A minibinder against a DUF1499 domain, mutation by mutation

The starting design was a 67-residue minibinder with three helices. It sat with its second and third helices, and the loop between them, against a DUF1499 domain-containing protein from Desulfobulbaceae. Every structure here was modeled and every binding outcome predicted from those models, with nothing measured.

The target sequence: MLKNGRTPDAVGLRQGRLSPLPPTPNAVSSQTEDEQRHVAPLAFTGDRQETHQALRQAITGYPGKVKIVTDTPAYIHCVFSSATFGFRDDVEFLLDDTSHVVHFRSASRLGYSDLGVNRRRYAALAALYRRPPRQ

The starting binder: QLDFSPEELELFVDAADLVLSGRRRTPPAFEELMARDGGTPVGLTEEEIEELARRFLARVEEARRAQ

A model of the two together, with the target as the first chain:
């Protein structure tokens, strides 16, 4: 399963934007023109630093196996792995200071359909993001 | 962690063995196992499906040794 073990070329920013989605129904994005795979971006929870911290807390609070691969003030790339086969999904957050939203891309490395996993995980991450723990 | 009942695990192990026996179609029980993990056989080659079956059996063996 070489594709599952290799970071796809699509991961990362191009001209300050997340990559277009592949043609298969195994990805969602806040920057796609495809209404079927579009998800709403997240509003900032404060300034960029506060928003970044809330995103990290949501990622680490999500129940599932995750590895943060890239972590900068404006961009996070993490990889989620499924429990049985280790299917890897690349999840990316882009913090856009111009519009004060967090853009999102979540795409599976293998297969045709993700059976809605990428969209459902986004909904769960968004919920955690909107309600960070108070310490 | 494999959170299957003993009956489910036996079914899924048998399905993985059928994949590796050279069947031309993915057994329905193996499709169910994949679906639980968020996948389908569509868009995967026969070699990729066989590799998934090997990985599952390896995960079962690891789980049995941990007990």
């Amino acid at each position: 399963m070489l594709k599952n073990g290799r970071t796809p070329d699509a991961v990362g920013l191009r001209q300050g934007r997340l990559s277009p989605l592949p043609p298969t129904p195994n990805a969602v994005s806040s920057q796609t023109e495809d209404e079927q795979r579009h998800v709403a971006p997240l509003a900032f929870t404060g300034d960029r630093q506060e928003t970044h911290q809330a995103l990290r807390q949501a990622i680490t609070g999500y129940p599932g196996k995750v590895k943060i691969v890239t972590d900068t003030p404006a961009y996070i790339h993490c990889v989620f792995s499924s429990a049985t086969f280790g299917f890897r999904d690349d999840v990316e957050f882009l913090l856009d200071d111009t519009s004060h939203v967090v853009h999102f891309r979540s795409a599976s490395r293998l297969g045709y359909s993700d059976l809605g996993v990428n969209r459902r995980r986004y909904a769960a991450l968004a919920a955690l993001y909107r309600r960070p723990p108070r310490q | 962690q494999l959170d299957f009942s003993p009956e489910e695990l036996e079914l899924f192990v048998d399905a993985a063995d059928l994949v590796l026996s050279g069947r031309r179609r993915t057994p329905p029980a193996f499709e169910e196992l994949m679906a639980r993990d968020g996948g389908t056989p569509v868009g995967l080659t026969e070699e990729e499906i066989e590799e998934l079956a090997r990985r599952f059996l390896a995960r079962v063996e690891e789980a049995r040794r941990a007990q």

At the center was the target's F85, surrounded by the binder's F30, L33, M34, L52 and F56. The binder's D37 lay along target S82, T84, F85 and F87, hydrogen bonding to S82 and to the backbone from A83 to F85. Binder R59 bonded to the backbone of A83 and T84. In the binder's loop, T40, V42 and L44 met target L115, Y112 and L110 respectively, while on helix 3, E48, E51 and L52 covered target M1. Each step was built on the best design so far, which I'll call the template.

We begin with F56M, which brought a large loss in predicted affinity. The phenylalanine, on the binder's helix 3, had rested against target T84 and F85, and with methionine the binder could not be placed reliably. A flexible chain may be a poor substitute for a rigid ring here.

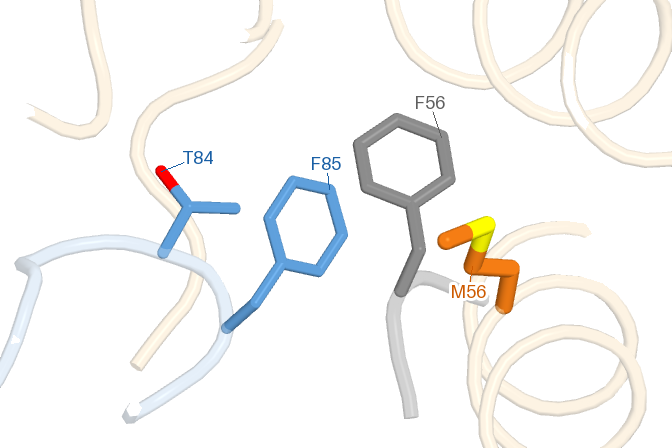
F56M beside target T84 and F85, with the old side chain gray, the new one orange and target residues blue. These views use one predicted model apiece and draw its polar contacts as dashes; some don't hold up in repeat predictions, and the text doesn't count them.

Against the target, the L18E form was predicted to perform far worse than the template. L18, on helix 1, had no lasting contact with the target, so contacts cannot explain why the binding mode became uncertain. Perhaps the charge disturbed the binder's own hydrophobic packing.

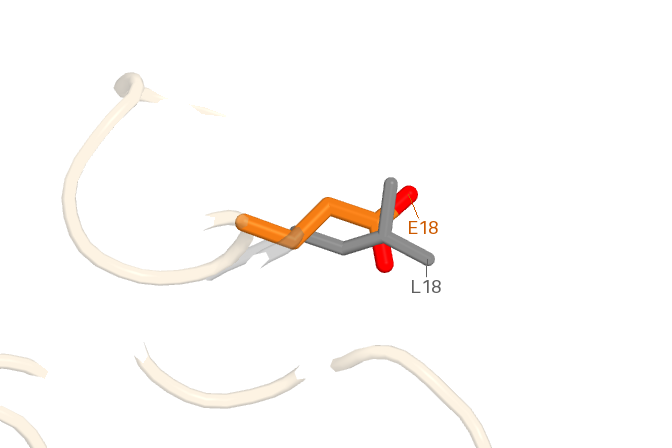
L18E, with no target residue near enough to draw.

L33N/D37H/L44Q yielded a binder expected to grip much less firmly. It put polar amides where leucines had met target F85 and L110, and a bulkier ring in place of the hydrogen-bonding aspartate. No dependable complex emerged, and any of the three could have been responsible.

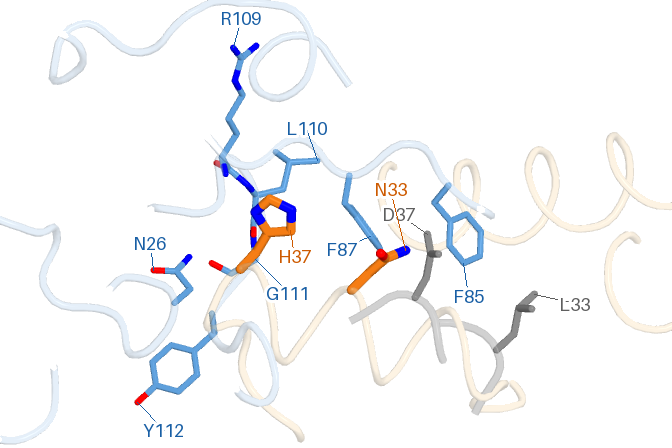
D37H and L33N overlaid on the earlier pose, near target F85, F87 and R109 to Y112.

In predicted binding, L11R made the binder superior to the template. Neither leucine nor arginine at this helix 1 position touched the target steadily, and the only change seen was that binder F56 lost its contact with target F85. The contacts did not explain the gain. L11R became the template.

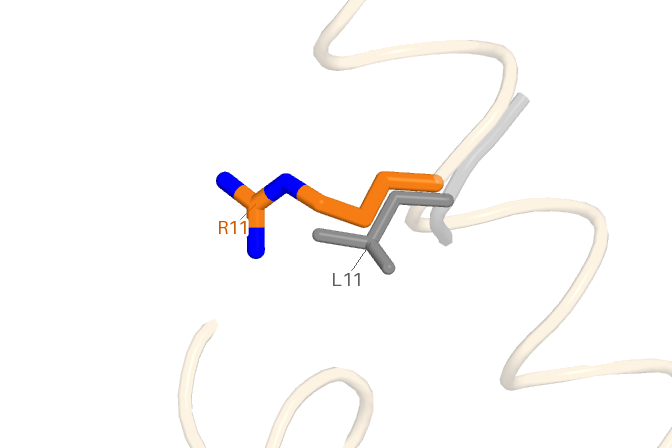
L11R, with no target residue within drawing range.

With G39M, predicted affinity fell steeply. The loop glycine had only grazed target F87, S113 and L115. Methionine reached F85 and V117 instead, and the whole binder shifted. Its L33, L52 and R55 picked up contacts, but F30 and M34 left target F85, and D37 lost its bond to the A83 backbone. In this setting, the larger side chain seemed to be accommodated at the expense of the existing fit.

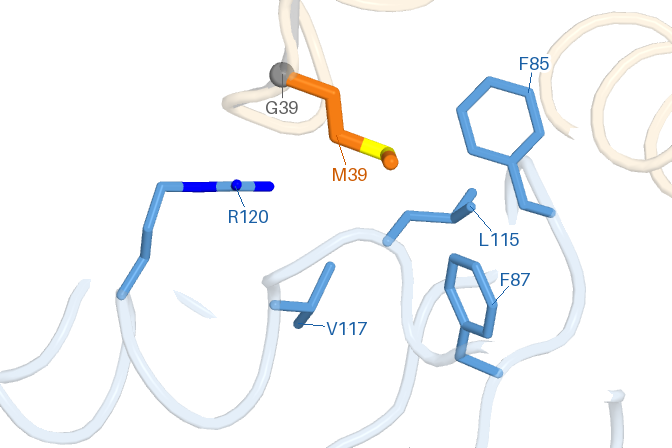
G39M with the old binder overlaid on the new pose, near target F85, F87, L115, V117 and R120.

The G39M/V42I/E48L form performed far below the template in the prediction. Alongside the methionine, it enlarged the valine lying against target Y112 and removed a charge at the fringe of target M1. All three added hydrophobic character, yet the model found no convincing placement, leaving no new contacts to interpret.

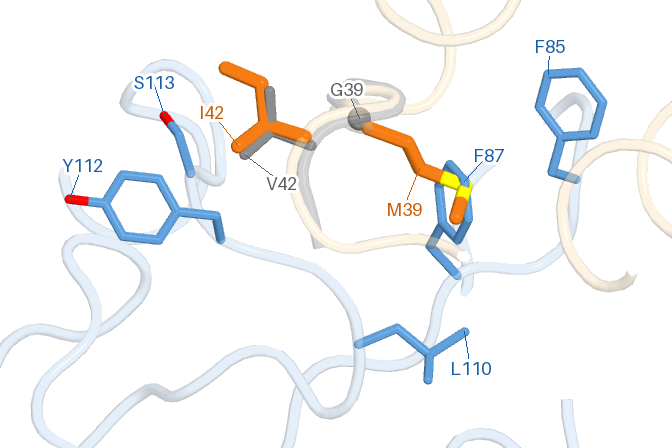
G39M and V42I overlaid on the earlier pose, near target F85, F87, L110, Y112 and S113.

L33Y/D37Y/G38R/L52I gave a much weaker modeled grip. Tyrosines replaced the leucine beside target F85 and the aspartate bonded to S82. Arginine replaced a glycine skimming target S113 to V117, and isoleucine reshaped the side chain that had touched M1, F85 and F87. Crowding is a plausible cause, but there was no trustworthy complex to check.

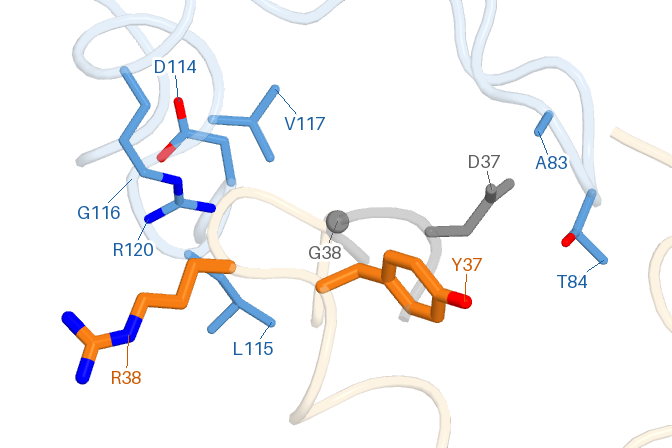
D37Y and G38R overlaid on the earlier pose, near target A83, T84, D114 to V117 and R120.

For target binding, L33A/A35Y/R55Y was predicted to be greatly inferior. It shortened the binder's leucine against target F85 and installed rings at two positions that had only brushed L115 and M1. The placement became unreliable, and lost packing could not be separated from added bulk.

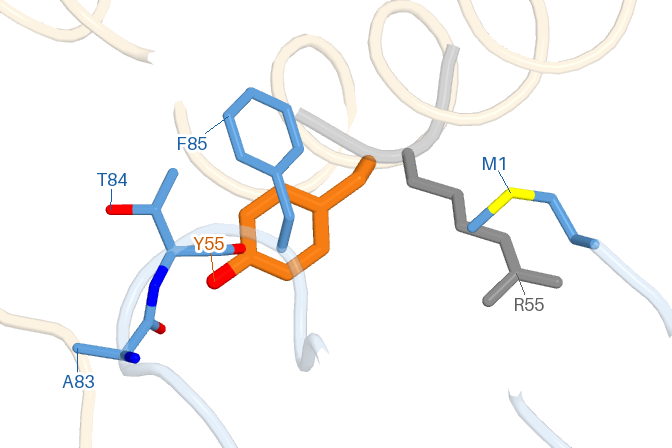
R55Y overlaid on the earlier pose, near target M1, A83, T84 and F85.

R55D on its own produced a large predicted loss. The arginine, on helix 3, had made only glancing contact with target M1, so that contact hardly explains why the charge reversal left the binder without a clear position on this template.

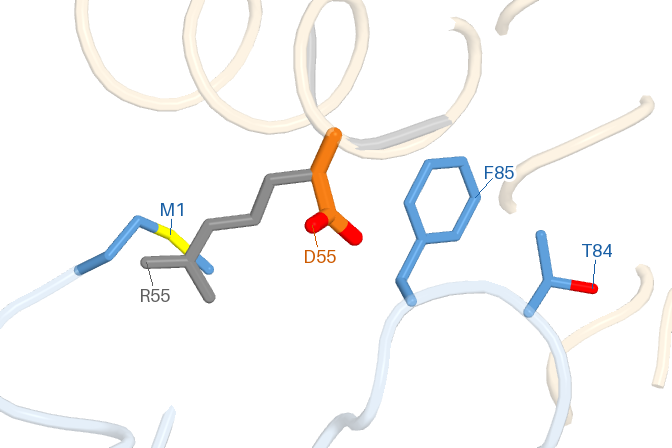
R55D overlaid on the earlier pose, near target M1, T84 and F85.

The L33Q/D37E/R59G form was computed to fare far worse against the target. It made the leucine beside target F85 polar, lengthened the aspartate, and removed the arginine that bonded to the A83 and T84 backbone. No binding mode held up. Glutamate preserves charge but alters reach, which may matter for backbone hydrogen bonds, though it was not tested alone.

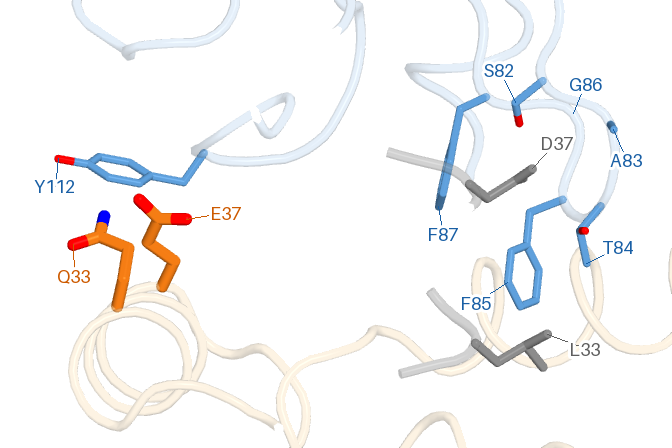
D37E and L33Q overlaid on the earlier pose, near target S82 to F87 and Y112.

L33N by itself yielded a binder predicted to hold far less firmly. Leucine on helix 2 had given target F85 a nonpolar surface to lie against, and with asparagine the complex was no longer well defined. This suggests that the aromatic ring needs a hydrophobic neighbor here.

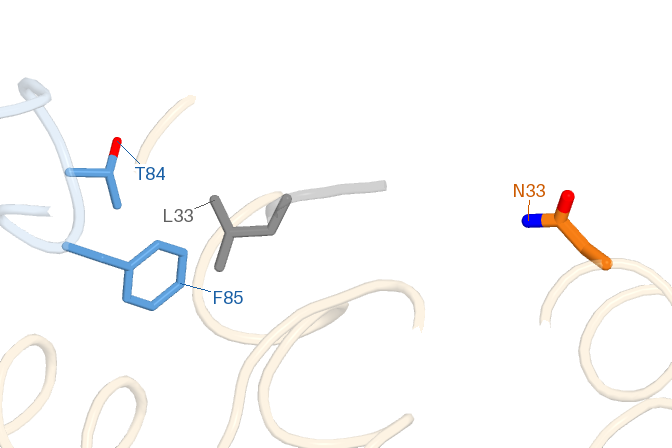
L33N overlaid on the earlier pose, near target T84 and F85.

G39M/V42I/R55D made the binder better than the template in predicted binding. Where glycine had offered almost nothing, methionine now lay against target F87, L110 and G111. Isoleucine kept valine's contact with Y112, and D55 had no steady target contact. Binder L33 gained a contact with target T84, and D37 gained a hydrogen bond to T84 while losing its bond to the A83 backbone. Binder M34 left F85.

G39M and R55D had each done badly alone, and G39M/V42I had done badly with E48L, so the gain belonged to the combination. One reading is that the methionine helped only when its surroundings let it settle toward F87 and L110. All three mutations were carried forward.

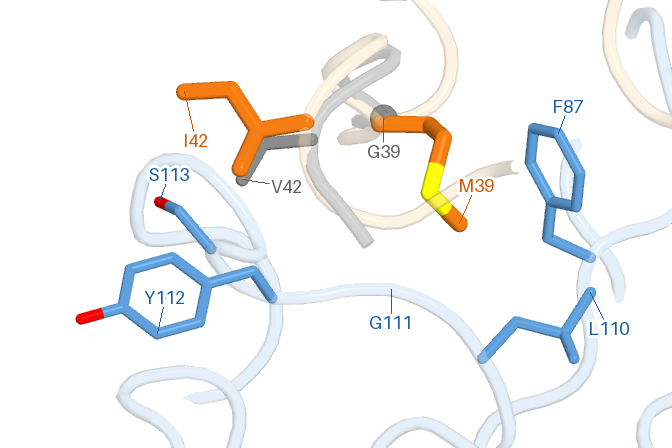
G39M and V42I beside target F87 and L110 to S113.

E48L left predicted affinity about level, and the template stayed as it was. Glutamate and leucine on helix 3 both rested against target M1, which suggests that this contact used the carbon portion of the side chain and did not need the charge.

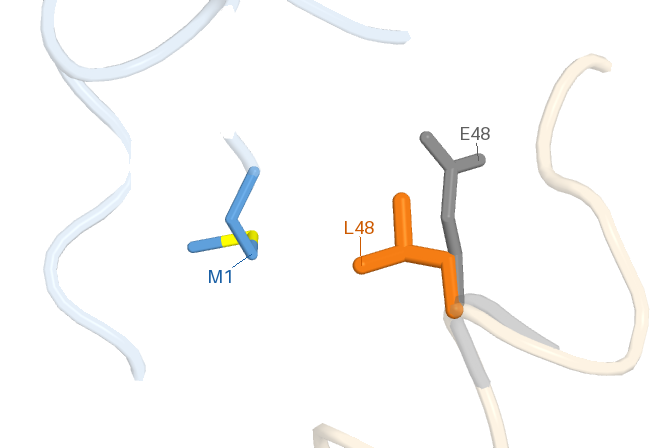
E48L beside target M1.

The Q1K/L33M/M39E/E48A form performed much worse in the modeling. It changed the binder's first residue, which had grazed target A83, swapped the leucine against T84 and F85, and shortened the side chain against M1. It also put a charge where methionine had met F87, L110 and G111. That largely nonpolar patch seems a poor home for glutamate, but with several mutations and no reliable complex, this is only a suspicion.

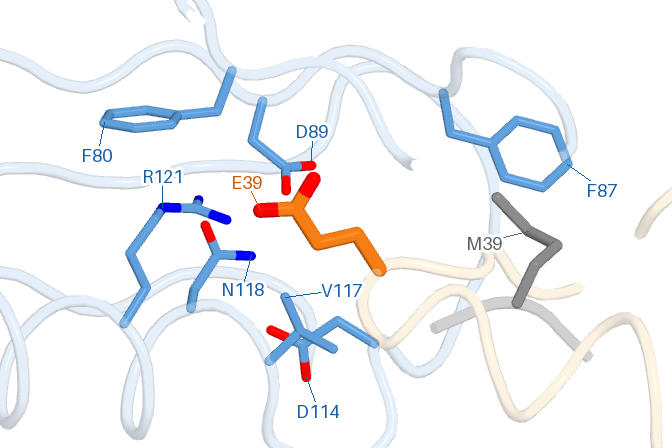
M39E overlaid on the earlier pose, near target F80, F87, D89, D114, V117 and R121.

E46P gave a far looser predicted grip. Neither residue at this position, early in helix 3, touched the target steadily, yet the binder moved. Its M39 left target L110 and G111 and met S82, and D37 lost a hydrogen bond to T84. New contacts from binder M34 to F85 and T40 to F87 did not compensate. Proline restricts the backbone and may have repositioned the adjoining loop.

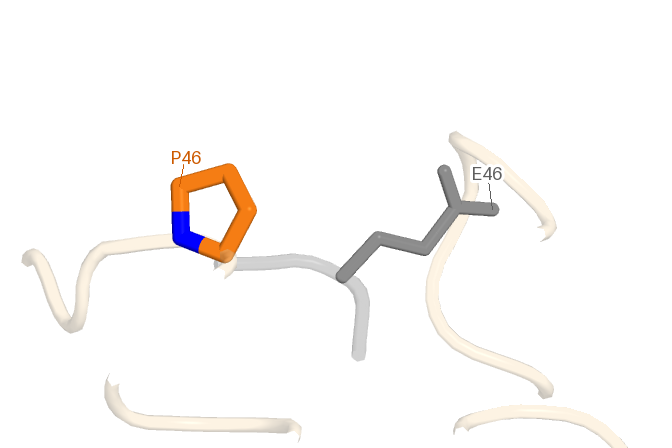
E46P, with no target residue near enough to show.

L2F/A35G/D37Q/L52F was expected to make a markedly inferior binder. Positions 2 and 35 had been marginal, near target T84 and L115. The other mutations replaced the aspartate bonded to S82, T84 and F85 with a longer, neutral amide, and enlarged the leucine against M1, F85 and F87. Those two are the natural suspects, though the model offered no firm placement to confirm it.

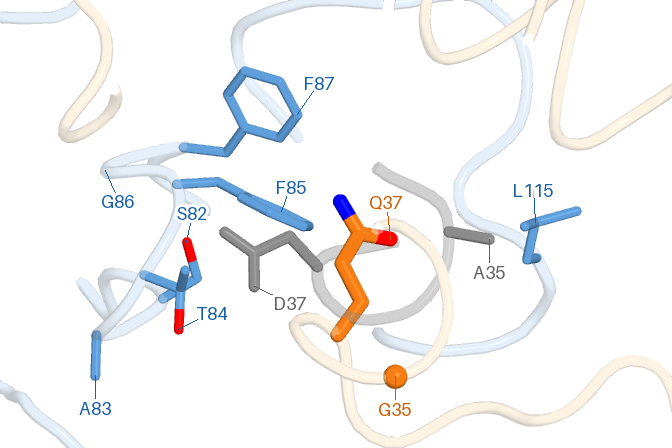
D37Q and A35G beside target S82 to F87 and L115.

With E31L came a large drop in predicted affinity. This helix 2 glutamate had no steady contact with the target, yet with leucine the binding mode became doubtful. The interface contacts gave no explanation.

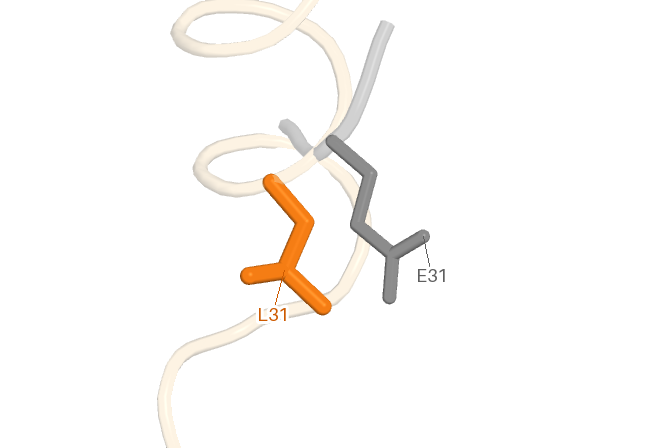
E31L, with no target residue close enough to appear.

Against the target, the D14R/G38H/T45S/E48L form was predicted to outperform the template. In the binder's loop, histidine lay against target V117, which glycine had merely skimmed. L48 kept the contact with M1, while positions 14 and 45 had no steady target contact before or after. Binder L33 lost its contact with T84, and D37 gave up one hydrogen bond there while keeping the one to the backbone. The histidine's added surface is a plausible contributor, but it was never isolated. All four mutations were kept.

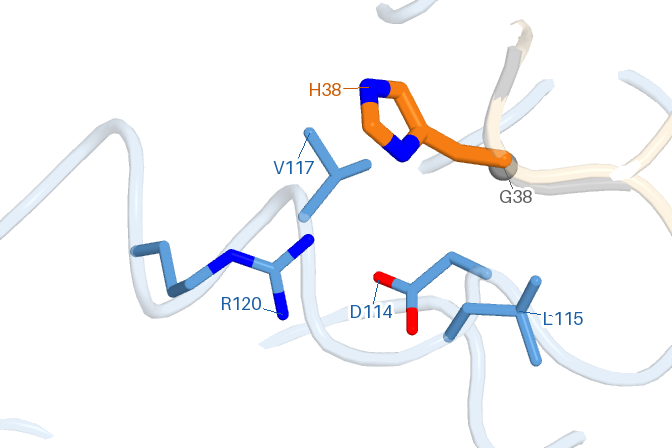
G38H beside target D114, L115, V117 and R120.

That design, L11R/D14R/G38H/G39M/V42I/T45S/E48L/R55D, was the best overall. Its modeled interface was well defined, and it was predicted to bind far better than the start.

The final binder: QLDFSPEELERFVRAADLVLSGRRRTPPAFEELMARDHMTPIGLSEELIEELARDFLARVEEARRAQ

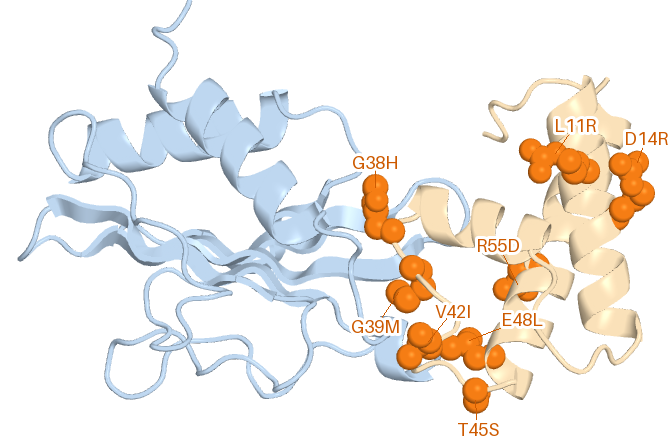
The final complex, with the target pale blue, the binder pale orange and side chains that differ from the start as orange spheres.

So what does this target want? The predictions favored hydrophobic side chains around its T84, F85 and F87, supplied by the binder's F30, L33, L52 and F56, with single mutations supporting leucine at 33 and phenylalanine at 56. They favored keeping D37 and R59 as hydrogen-bond partners for the target's S82 to F85 stretch, although neither was changed alone. In the binder's loop, the preferred set was H38 against target V117, M39 against F87, L110 and G111, T40 against L115, and I42 against Y112. Target M1 accepted either glutamate or leucine at binder position 48, alongside E51.

The predictions argued against a polar residue at 33, proline at 46, and assuming that positions without target contacts, such as 18 and 31, are free to change. They also argued against taking a combination apart, since M39 and D55 were favorable only when they arrived together with I42.